The target is a BolA family transcriptional regulator.

Target sequence: MNADTIRELIQSGLPGADVRVLGDDGAHFEAVVIAPQFTGRSLVQRHQQVYACLGERMRAEIHALQLRTLSPEEVHKPS

Starting antibody Fv, numbered sequentially along each chain: VH: EVQLQQSGTVLARPGASVKMSCEASGYTFNVDIIHWVKQRPGQGLEWIGAILTSSGRKSYIQKFKGKAKLTAVTSTTSVYMELSSLTNEDSAVYYCTLSLFGSPEDYWGQGTLVTVSA VL: EIVLTQSPVTLSVTPGDSVSLSCRASRDVGSRLHWFQQTSHESPRLLIKYASTRLSGIPSRFSGSGSGTDFTLSINSVETEDFGMYFCQQDRGSSYTFGGGTKLEIK

This is the structural model for those sequences.
Amino acid sequence: MNADTIRELIQSGLPGADVRVLGDDGAHFEAVVIAPQFTGRSLVQRHQQVYACLGERMRAEIHALQLRTLSPEEVHKPS
Amino acid sequence: EVQLQQSGTVLARPGASVKMSCEASGYTFNVDIIHWVKQRPGQGLEWIGAILTSSGRKSYIQKFKGKAKLTAVTSTTSVYMELSSLTNEDSAVYYCTLSLFGSPEDYWGQGTLVTVSA
Amino acid sequence: EIVLTQSPVTLSVTPGDSVSLSCRASRDVGSRLHWFQQTSHESPRLLIKYASTRLSGIPSRFSGSGSGTDFTLSINSVETEDFGMYFCQQDRGSSYTFGGGTKLEIK
């Protein structure tokens, strides 16, 4: 399991999203997913959408995937 | 406008370590990923790794694991790269870069020149 | 890891000539191939994003084409400010990689 595979699966499942994944130890990853599909959705709904993009075997292999899910409108807000 | 300001030129001896900084300004983003790139004189560009500033999560290309260490101070716009066990091969200009989410915009720092000599 | 191979290494031309620079990827990168220009000792400048999308402010003499593994940057009627280095870069993978560059120099 590597960051490239995770990114590709999420990108394929969420057309139009900007997806970036960090992690180089094969075990711990963080994905930032900016998707228009997230507008008006709760964090639980967004996370479910991201996990649905992963294959069943891949979901079983991912033990530490942190998610940062944002709609396009949320990206440029002051911190 | 977004700007990436990098720390100044470093002269170092072989075997030493050097720490350089990259500070983003102009926008406050909820999520930033800062990338680092090496360019030896007269040569091409080489990606080193990236750090997510909100969490400190980082990735390195295999060549730079153990050579480079990326850190960020939570709730700041500053990122640091430390290079260890310096050799002549580490003499280069090092850039930090930021590609905005949802935008074609791409920002580069001015570069930090590191010179390693006996 | 995705390797990008640029050719030629050096391209010597006279202002007014039209040129094509090649970038070949070791794996399919779709359209996630970008072109940078580096003139003098300044930071690289993004010219073309996603294989063919010219950024605002980039002269129309620059164009990009290709997808998958074979990409071309074209400069129609080279001007004196165009001499310098050109790099391709991919971000299909989480590890970005750059090509070795093509030097565009005056003949």

All structures and binding effects here are computed predictions, not measurements.

If I introduce VH Phe29Tyr, Ile33Val and Phe101Ile, does predicted binding go down?

Result: Yes, it drops sharply, so the starting design remains the template, the best design so far. In it, VH Phe29 and Ile33 (CDR-H1) rest against target His76 and Arg20/Leu22, respectively, while VH Phe101 (CDR-H3) covers target strand residues Asp18, Arg20, Val32 and Ile34. Smaller side chains may cover these strands poorly, but the candidate cannot be placed reliably enough to tell.

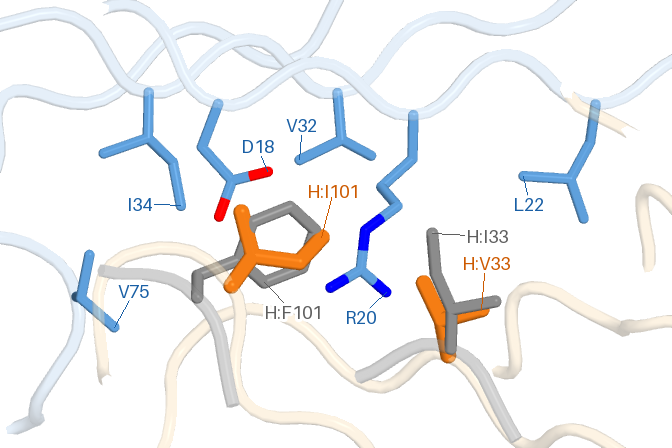
VH Phe101Ile and Ile33Val near target Arg20, Leu22 and Val32, with old side chains gray, new ones orange and target residues blue. These views use one predicted model apiece and draw its polar contacts as dashes; only those that persist from model to model count as bonds in the text.

True or false: VH Thr28Asp, Ile51Asn and Phe101Leu weaken predicted binding.

Result: True, and the template stays. VH Leu101 keeps target Arg20 and Val32 but gives up Asp18 and Ile34. VH Asp28 (CDR-H1) gains a backbone hydrogen bond to target Lys77, while position 51 (CDR-H2) remains peripheral. Reduced strand coverage may outweigh the salt bridges that appear elsewhere.

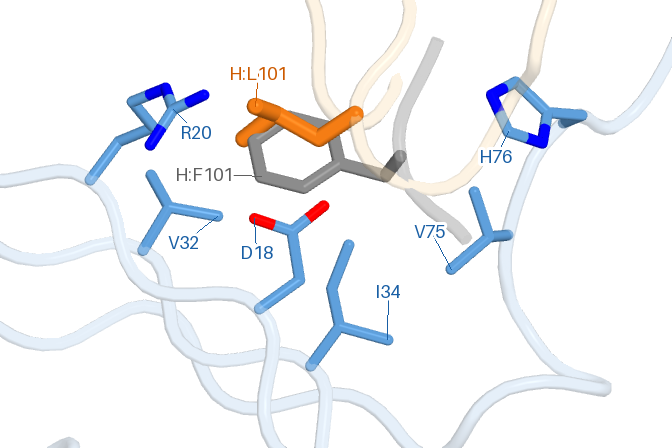
VH Phe101Leu near target Asp18, Arg20, Val32 and Ile34.

How is predicted binding affected by VH Asn30Ile, Ile33Thr and Leu100Ile?

Result: Negatively, so none is kept. VH Ile30 (CDR-H1) trades asparagine's hydrogen bond to the target Glu74 backbone for wider packing along Val75 to Lys77. VH Thr33 loses the packing on target Arg20 and Leu22, and VH Ile100 (CDR-H3) loses a backbone hydrogen bond to that arginine. A looser hold on the strand is a plausible cause.

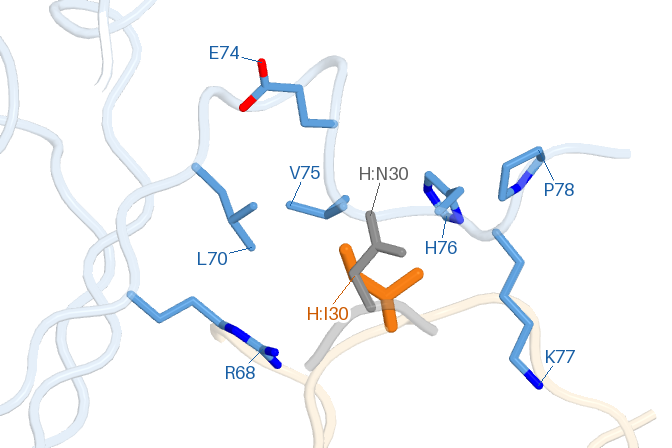
VH Asn30Ile beside target Glu74, Val75, His76 and Lys77.

Does predicted binding go down with VH Ser55Tyr and Ser59Arg?

Result: Yes, it drops, and the template stands. These CDR-H2 serines hydrogen-bond to target Glu30 and the Gly23 backbone, respectively. Much larger residues may not fit such close polar contacts, though no dependable model of the complex emerges.

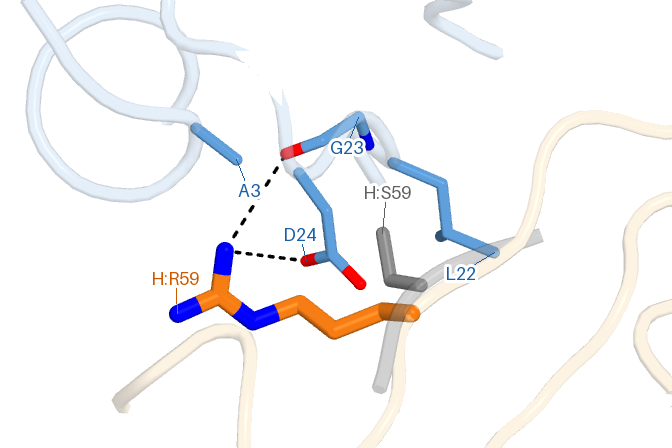
VH Ser59Arg near target Leu22, Gly23 and Asp24.

True or false: VH Thr28His, Asn30Tyr and Ser99Met make a weaker predicted binder.

Result: True, much weaker, and it is discarded. In the template, VH Thr28 grazes the target's C-terminal loop, VH Asn30 hydrogen-bonds to that loop's backbone, and VH Ser99 (CDR-H3) bonds through its own backbone to target Arg20. All three grow, so crowding is possible, but the candidate's position is too uncertain to show it.

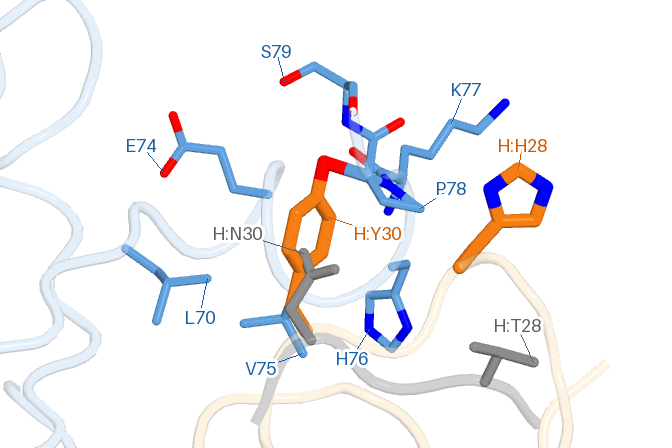
VH Asn30Tyr and Thr28His near target Glu74, Val75, His76 and Lys77.

How do VH Arg57Thr, VL Arg92Trp and VL Gly93Asp affect predicted binding?

Result: They don't, really, and the template is unchanged. VH Thr57 (CDR-H2) still packs on target Leu22 and Glu30, hydrogen-bonding to Glu30 instead of Gln66. In CDR-L3, VL Trp92 adds packing on the target's helical Arg7, while VL Asp93 loses a backbone hydrogen bond to it. Gains and losses may cancel.

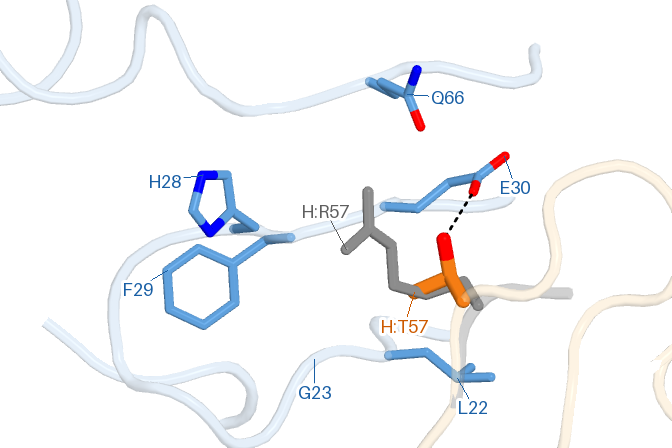
VH Arg57Thr near target Leu22, Glu30 and Gln66.

If I introduce VH Val31Thr, Ser55Thr and Ser59Ile, does predicted binding go down?

Result: Yes, it falls, and I keep the template. VH Thr31 (CDR-H1) leaves the hydrophobic target pair Val32 and Leu70 for Arg68. VH Thr55 preserves the bond to target Glu30, but VH Ile59, lacking a hydroxyl, swaps the bond to target Gly23 for packing on Leu22. The changes at 31 and 59 are the likelier costs, despite new polar contacts elsewhere.

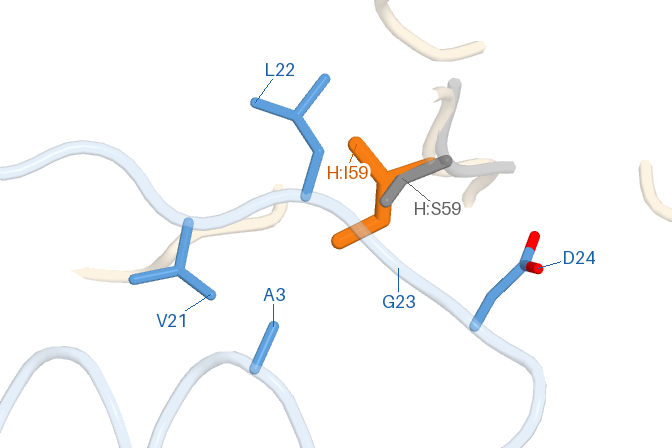
VH Ser59Ile near target Leu22 and Gly23.

True or false: VH Arg57Met and Lys58Thr weaken predicted binding.

Result: False, it strengthens, and this candidate becomes the template. VH Met57 gives up arginine's hydrogen bond to target Gln66 but adds target Phe29 to its packing on Leu22 and Glu30. A flexible, uncharged side chain plausibly suits this partly hydrophobic patch. VH position 58 only skims the target before and after, though its contribution cannot be separated.

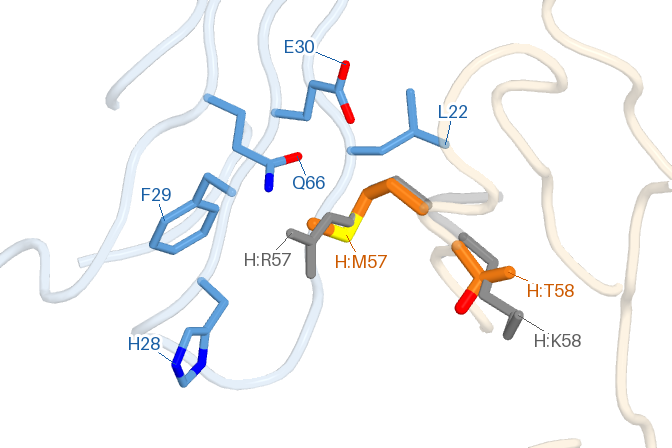
VH Arg57Met and Lys58Thr near target Leu22, Phe29, Glu30 and Gln66.

How is predicted binding affected by VH Met57Leu, VL Arg92Trp and VL Ser95Ala?

Result: Negatively, so the template holds. VH Leu57 retains methionine's partners and adds target Gly23, and VL position 95 (CDR-L3) stays marginal. VL Trp92 replaces this template's salt bridge to target Glu8 with packing, although VL Arg27 picks up that bridge. VH Ser99 and Leu100 also lose their backbone bonds to target Arg20, which may matter more.

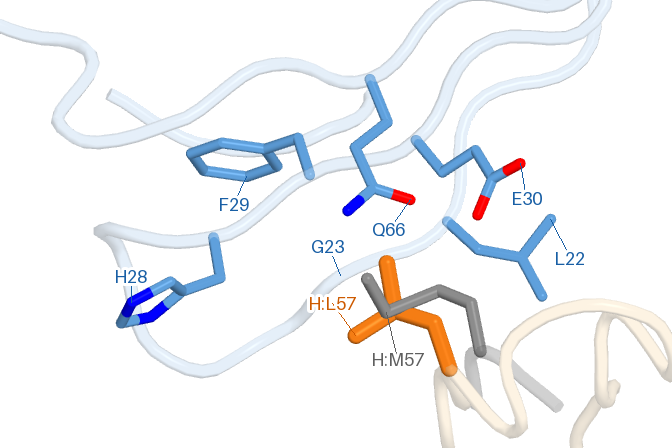
VH Met57Leu near target Leu22, Gly23, Phe29 and Glu30.

Does predicted binding go down with VH Thr28Ser, Val31His and Phe101Lys?

Result: Yes, steeply, and nothing carries forward. VH Lys101 abandons the target strands for Val75, VH His31 shifts from target Val32 to Arg68 and Leu70, and VH Ser28 loses a backbone bond to target Lys77. VH Asn30 also loses bonds to that loop. A positive charge probably suits the patch around target Arg20 and Val32 poorly.

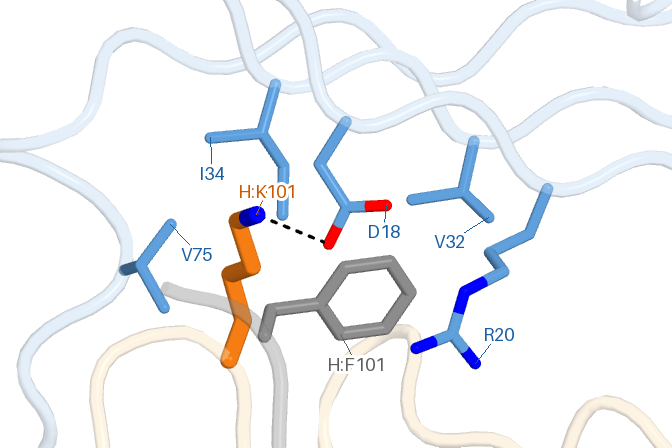
VH Phe101Lys near target Arg20, Val32, Ile34 and Val75.

True or false: VH Phe29Met, VH Phe101Pro and VL Gly93Lys make a weaker predicted binder.

Result: False; predicted binding barely shifts, and the template remains. VH Met29 keeps target Val75 but loses His76, and VH Pro101 retains only target Ile34. VL Lys93 gains packing on target Asp4 and a salt bridge to Glu8. That may compensate, but the contacts do not fully explain why so much lost packing is tolerated.

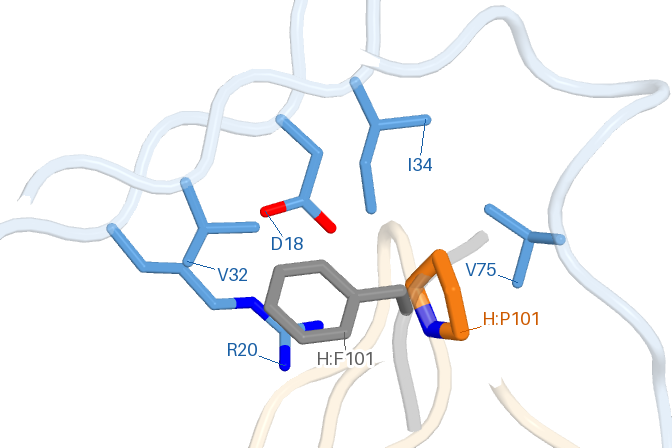
VH Phe101Pro near target Arg20, Val32 and Ile34.

How do VH Ile33Phe, Leu52Gly and Ser59Arg affect predicted binding?

Result: Very negatively, leaving the template in place. VH Gly52 (CDR-H2) removes the side chain that lay on target Glu30 and Val32, VH Phe33 adds bulk where isoleucine met target Arg20 and Leu22, and VH Arg59 replaces the hydroxyl bonded to target Gly23. A gap combined with crowding is conceivable, but no trustworthy binding arrangement is found.

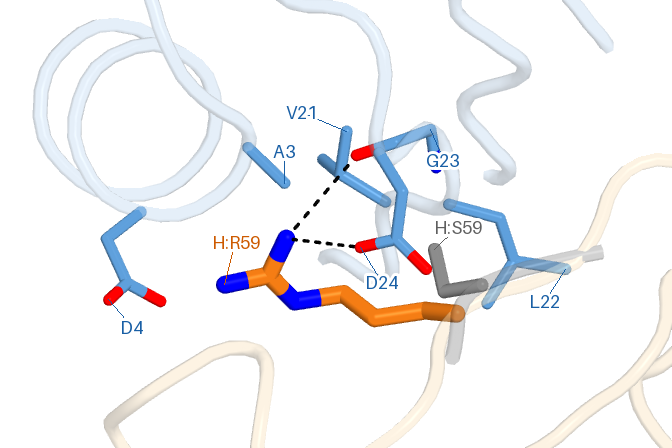
VH Ser59Arg near target Leu22, Gly23 and Asp24.

If I introduce VH Leu52Phe, VH Ser59Tyr and VL Ser95Leu, does predicted binding go down?

Result: Yes, it drops, so they are set aside. VH Phe52 extends leucine's packing to target Arg20 and Leu22, and VL Leu95 still only brushes target Asp4. VH Tyr59 lies against target Leu22 and Asp24 but loses the bond to Gly23, while VH Ser99 loses its bond to target Arg20. Extra packing apparently does not repay those losses.

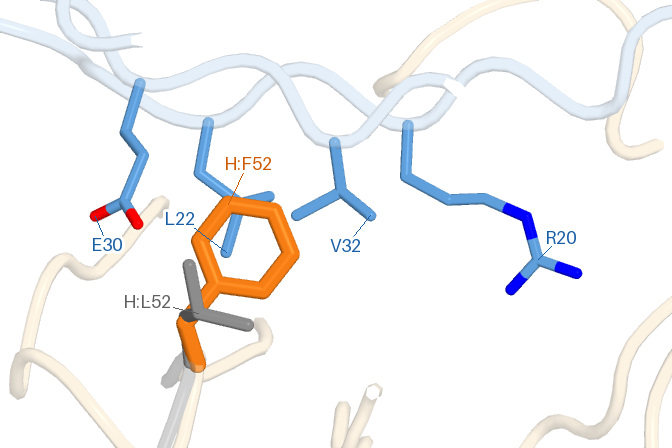
VH Leu52Phe near target Arg20, Leu22, Glu30 and Val32.

True or false: VH Asn30Val, VH Ser99Glu and VL Gly93Ser weaken predicted binding.

Result: False, it strengthens, giving a new template. VH Val30 sheds several hydrogen bonds but keeps the backbone bond to target Val75 and packs on Leu70, Val75, His76 and Lys77. VH Glu99 replaces a backbone bond to target Arg20 with a salt bridge, and VL Ser93 gains a hydrogen bond to target Asp4. Each could help. Isoleucine at VH 30 packed similarly in a losing candidate, so hydrophobicity there does not guarantee a gain.

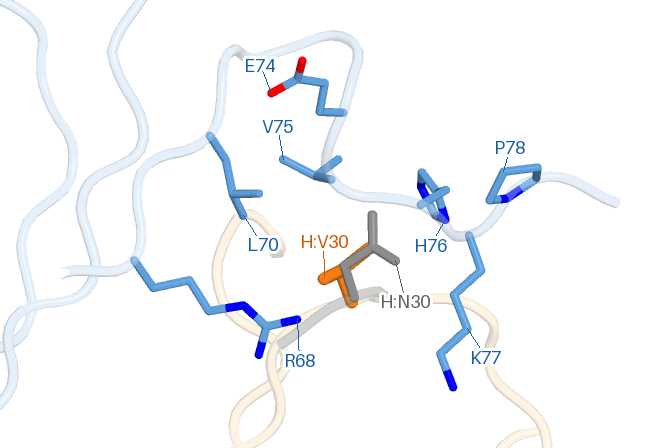
VH Asn30Val near target Leu70, Val75, His76 and Lys77.

How is predicted binding affected by VH Phe29Tyr, Thr58Arg and Phe101Met?

Result: Positively, and all three enter the template. VH Tyr29 keeps the packing on target Val75 and His76. VH Arg58 gains a backbone hydrogen bond to target Gly23, as neighboring VH Met57 extends to target Gly23 and His28. VH Met101 preserves nearly all of phenylalanine's strand coverage, so a ring seems unnecessary. The closer fit of CDR-H2 may explain the gain.

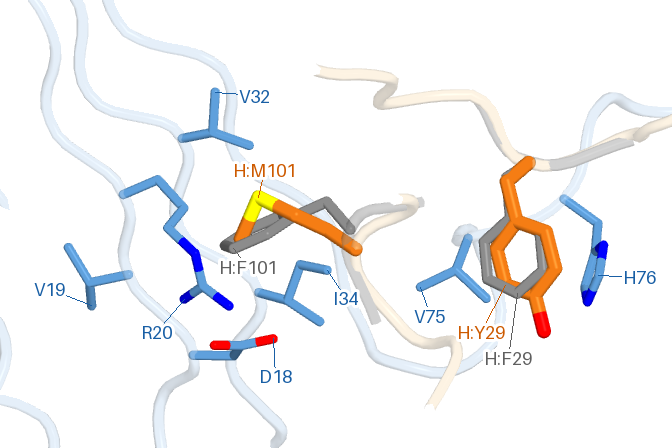
VH Phe101Met and Phe29Tyr near target Arg20, Val32, Ile34, Val75 and His76.

Does predicted binding go down with VH Val30Asp, Leu52Gln and Arg58Glu?

Result: Yes, it plunges, and the template stays. VH Asp30 loses target Val75 to Lys77, and VH Thr28 and Tyr29 lose contacts with that loop too. VH Gln52 keeps target Glu30 but loses Leu22 and Val32. VH Glu58 retains the backbone bond to target Gly23. Placing polar groups against hydrophobic surfaces is the likely cost.

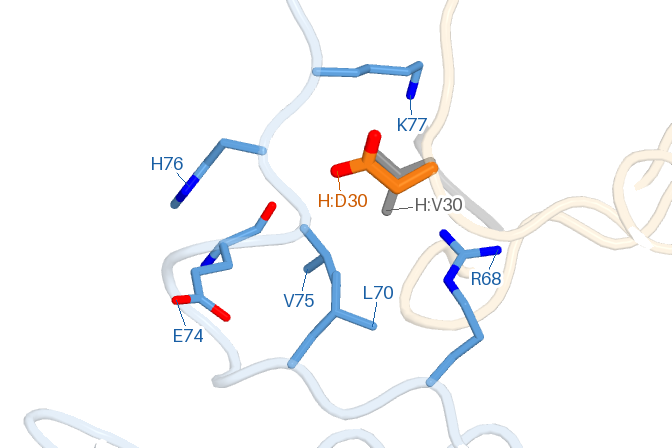
VH Val30Asp near target Leu70, Val75, His76 and Lys77.

True or false: VH Arg58Val, VH Gly102Asp and VL Arg32Tyr make a weaker predicted binder.

Result: True, so the template is retained. VH Val58 keeps the backbone bond to target Gly23, though VH Met57 loses its packing there. VL Tyr32 (CDR-L1) removes a positive charge near target Arg7 and Arg20 and hydrogen-bonds to Gln11. VH Asp102 (CDR-H3) gains a backbone bond to target Asp18 but sets two negative charges together, which may outweigh these benefits.

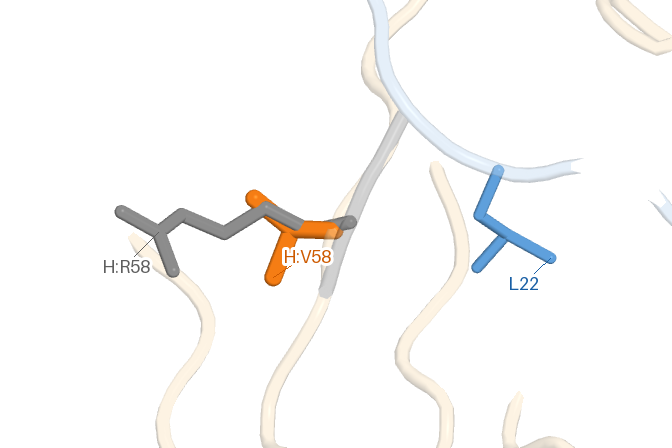
VH Arg58Val near target Leu22.

The best design overall is this template, predicted to bind far better than the start. It carries VH Phe29Tyr, Asn30Val, Arg57Met, Lys58Arg, Ser99Glu and Phe101Met, plus VL Gly93Ser.

Final sequence: VH: EVQLQQSGTVLARPGASVKMSCEASGYTYVVDIIHWVKQRPGQGLEWIGAILTSSGMRSYIQKFKGKAKLTAVTSTTSVYMELSSLTNEDSAVYYCTLELMGSPEDYWGQGTLVTVSA VL: EIVLTQSPVTLSVTPGDSVSLSCRASRDVGSRLHWFQQTSHESPRLLIKYASTRLSGIPSRFSGSGSGTDFTLSINSVETEDFGMYFCQQDRSSSYTFGGGTKLEIK

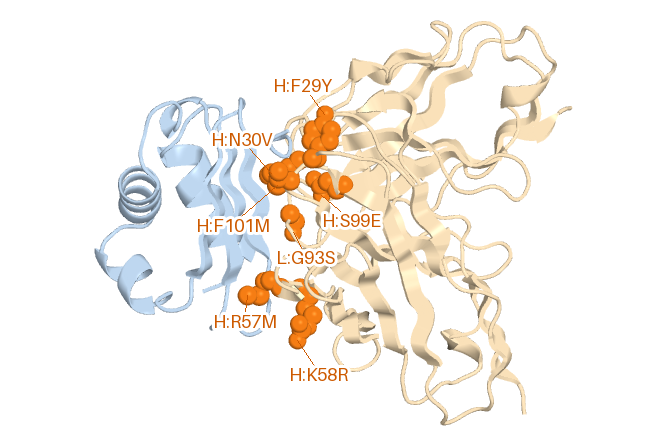
The final complex, with the target pale blue, the binder pale orange and side chains that differ from the start as orange spheres.

Because mutations came in groups, individual preferences remain inferences. On the target's strands, the predictions favor hydrophobic cover: valine at VH 31 and leucine at 52 over target Val32, isoleucine at VH 33 against target Arg20, methionine at VH 57 by target Leu22 and Phe29, and methionine at VH 101 reaching target Val32 and Ile34. Along the target's C-terminal loop, they favor an aromatic residue at VH 29 and a compact valine at 30.

Around this packing, they favor glutamate at VH 99 for target Arg20, small hydroxyl side chains at VH 55 and 59 for target Glu30 and Gly23, and VL Arg92, Ser93 and Ser94 for the helical target residues Glu8 and Asp4. They argue against enlarging VH Ser59, putting an acid beside target Asp18, and placing polar or charged side chains on the hydrophobic patches at VH 31, 52 and 101.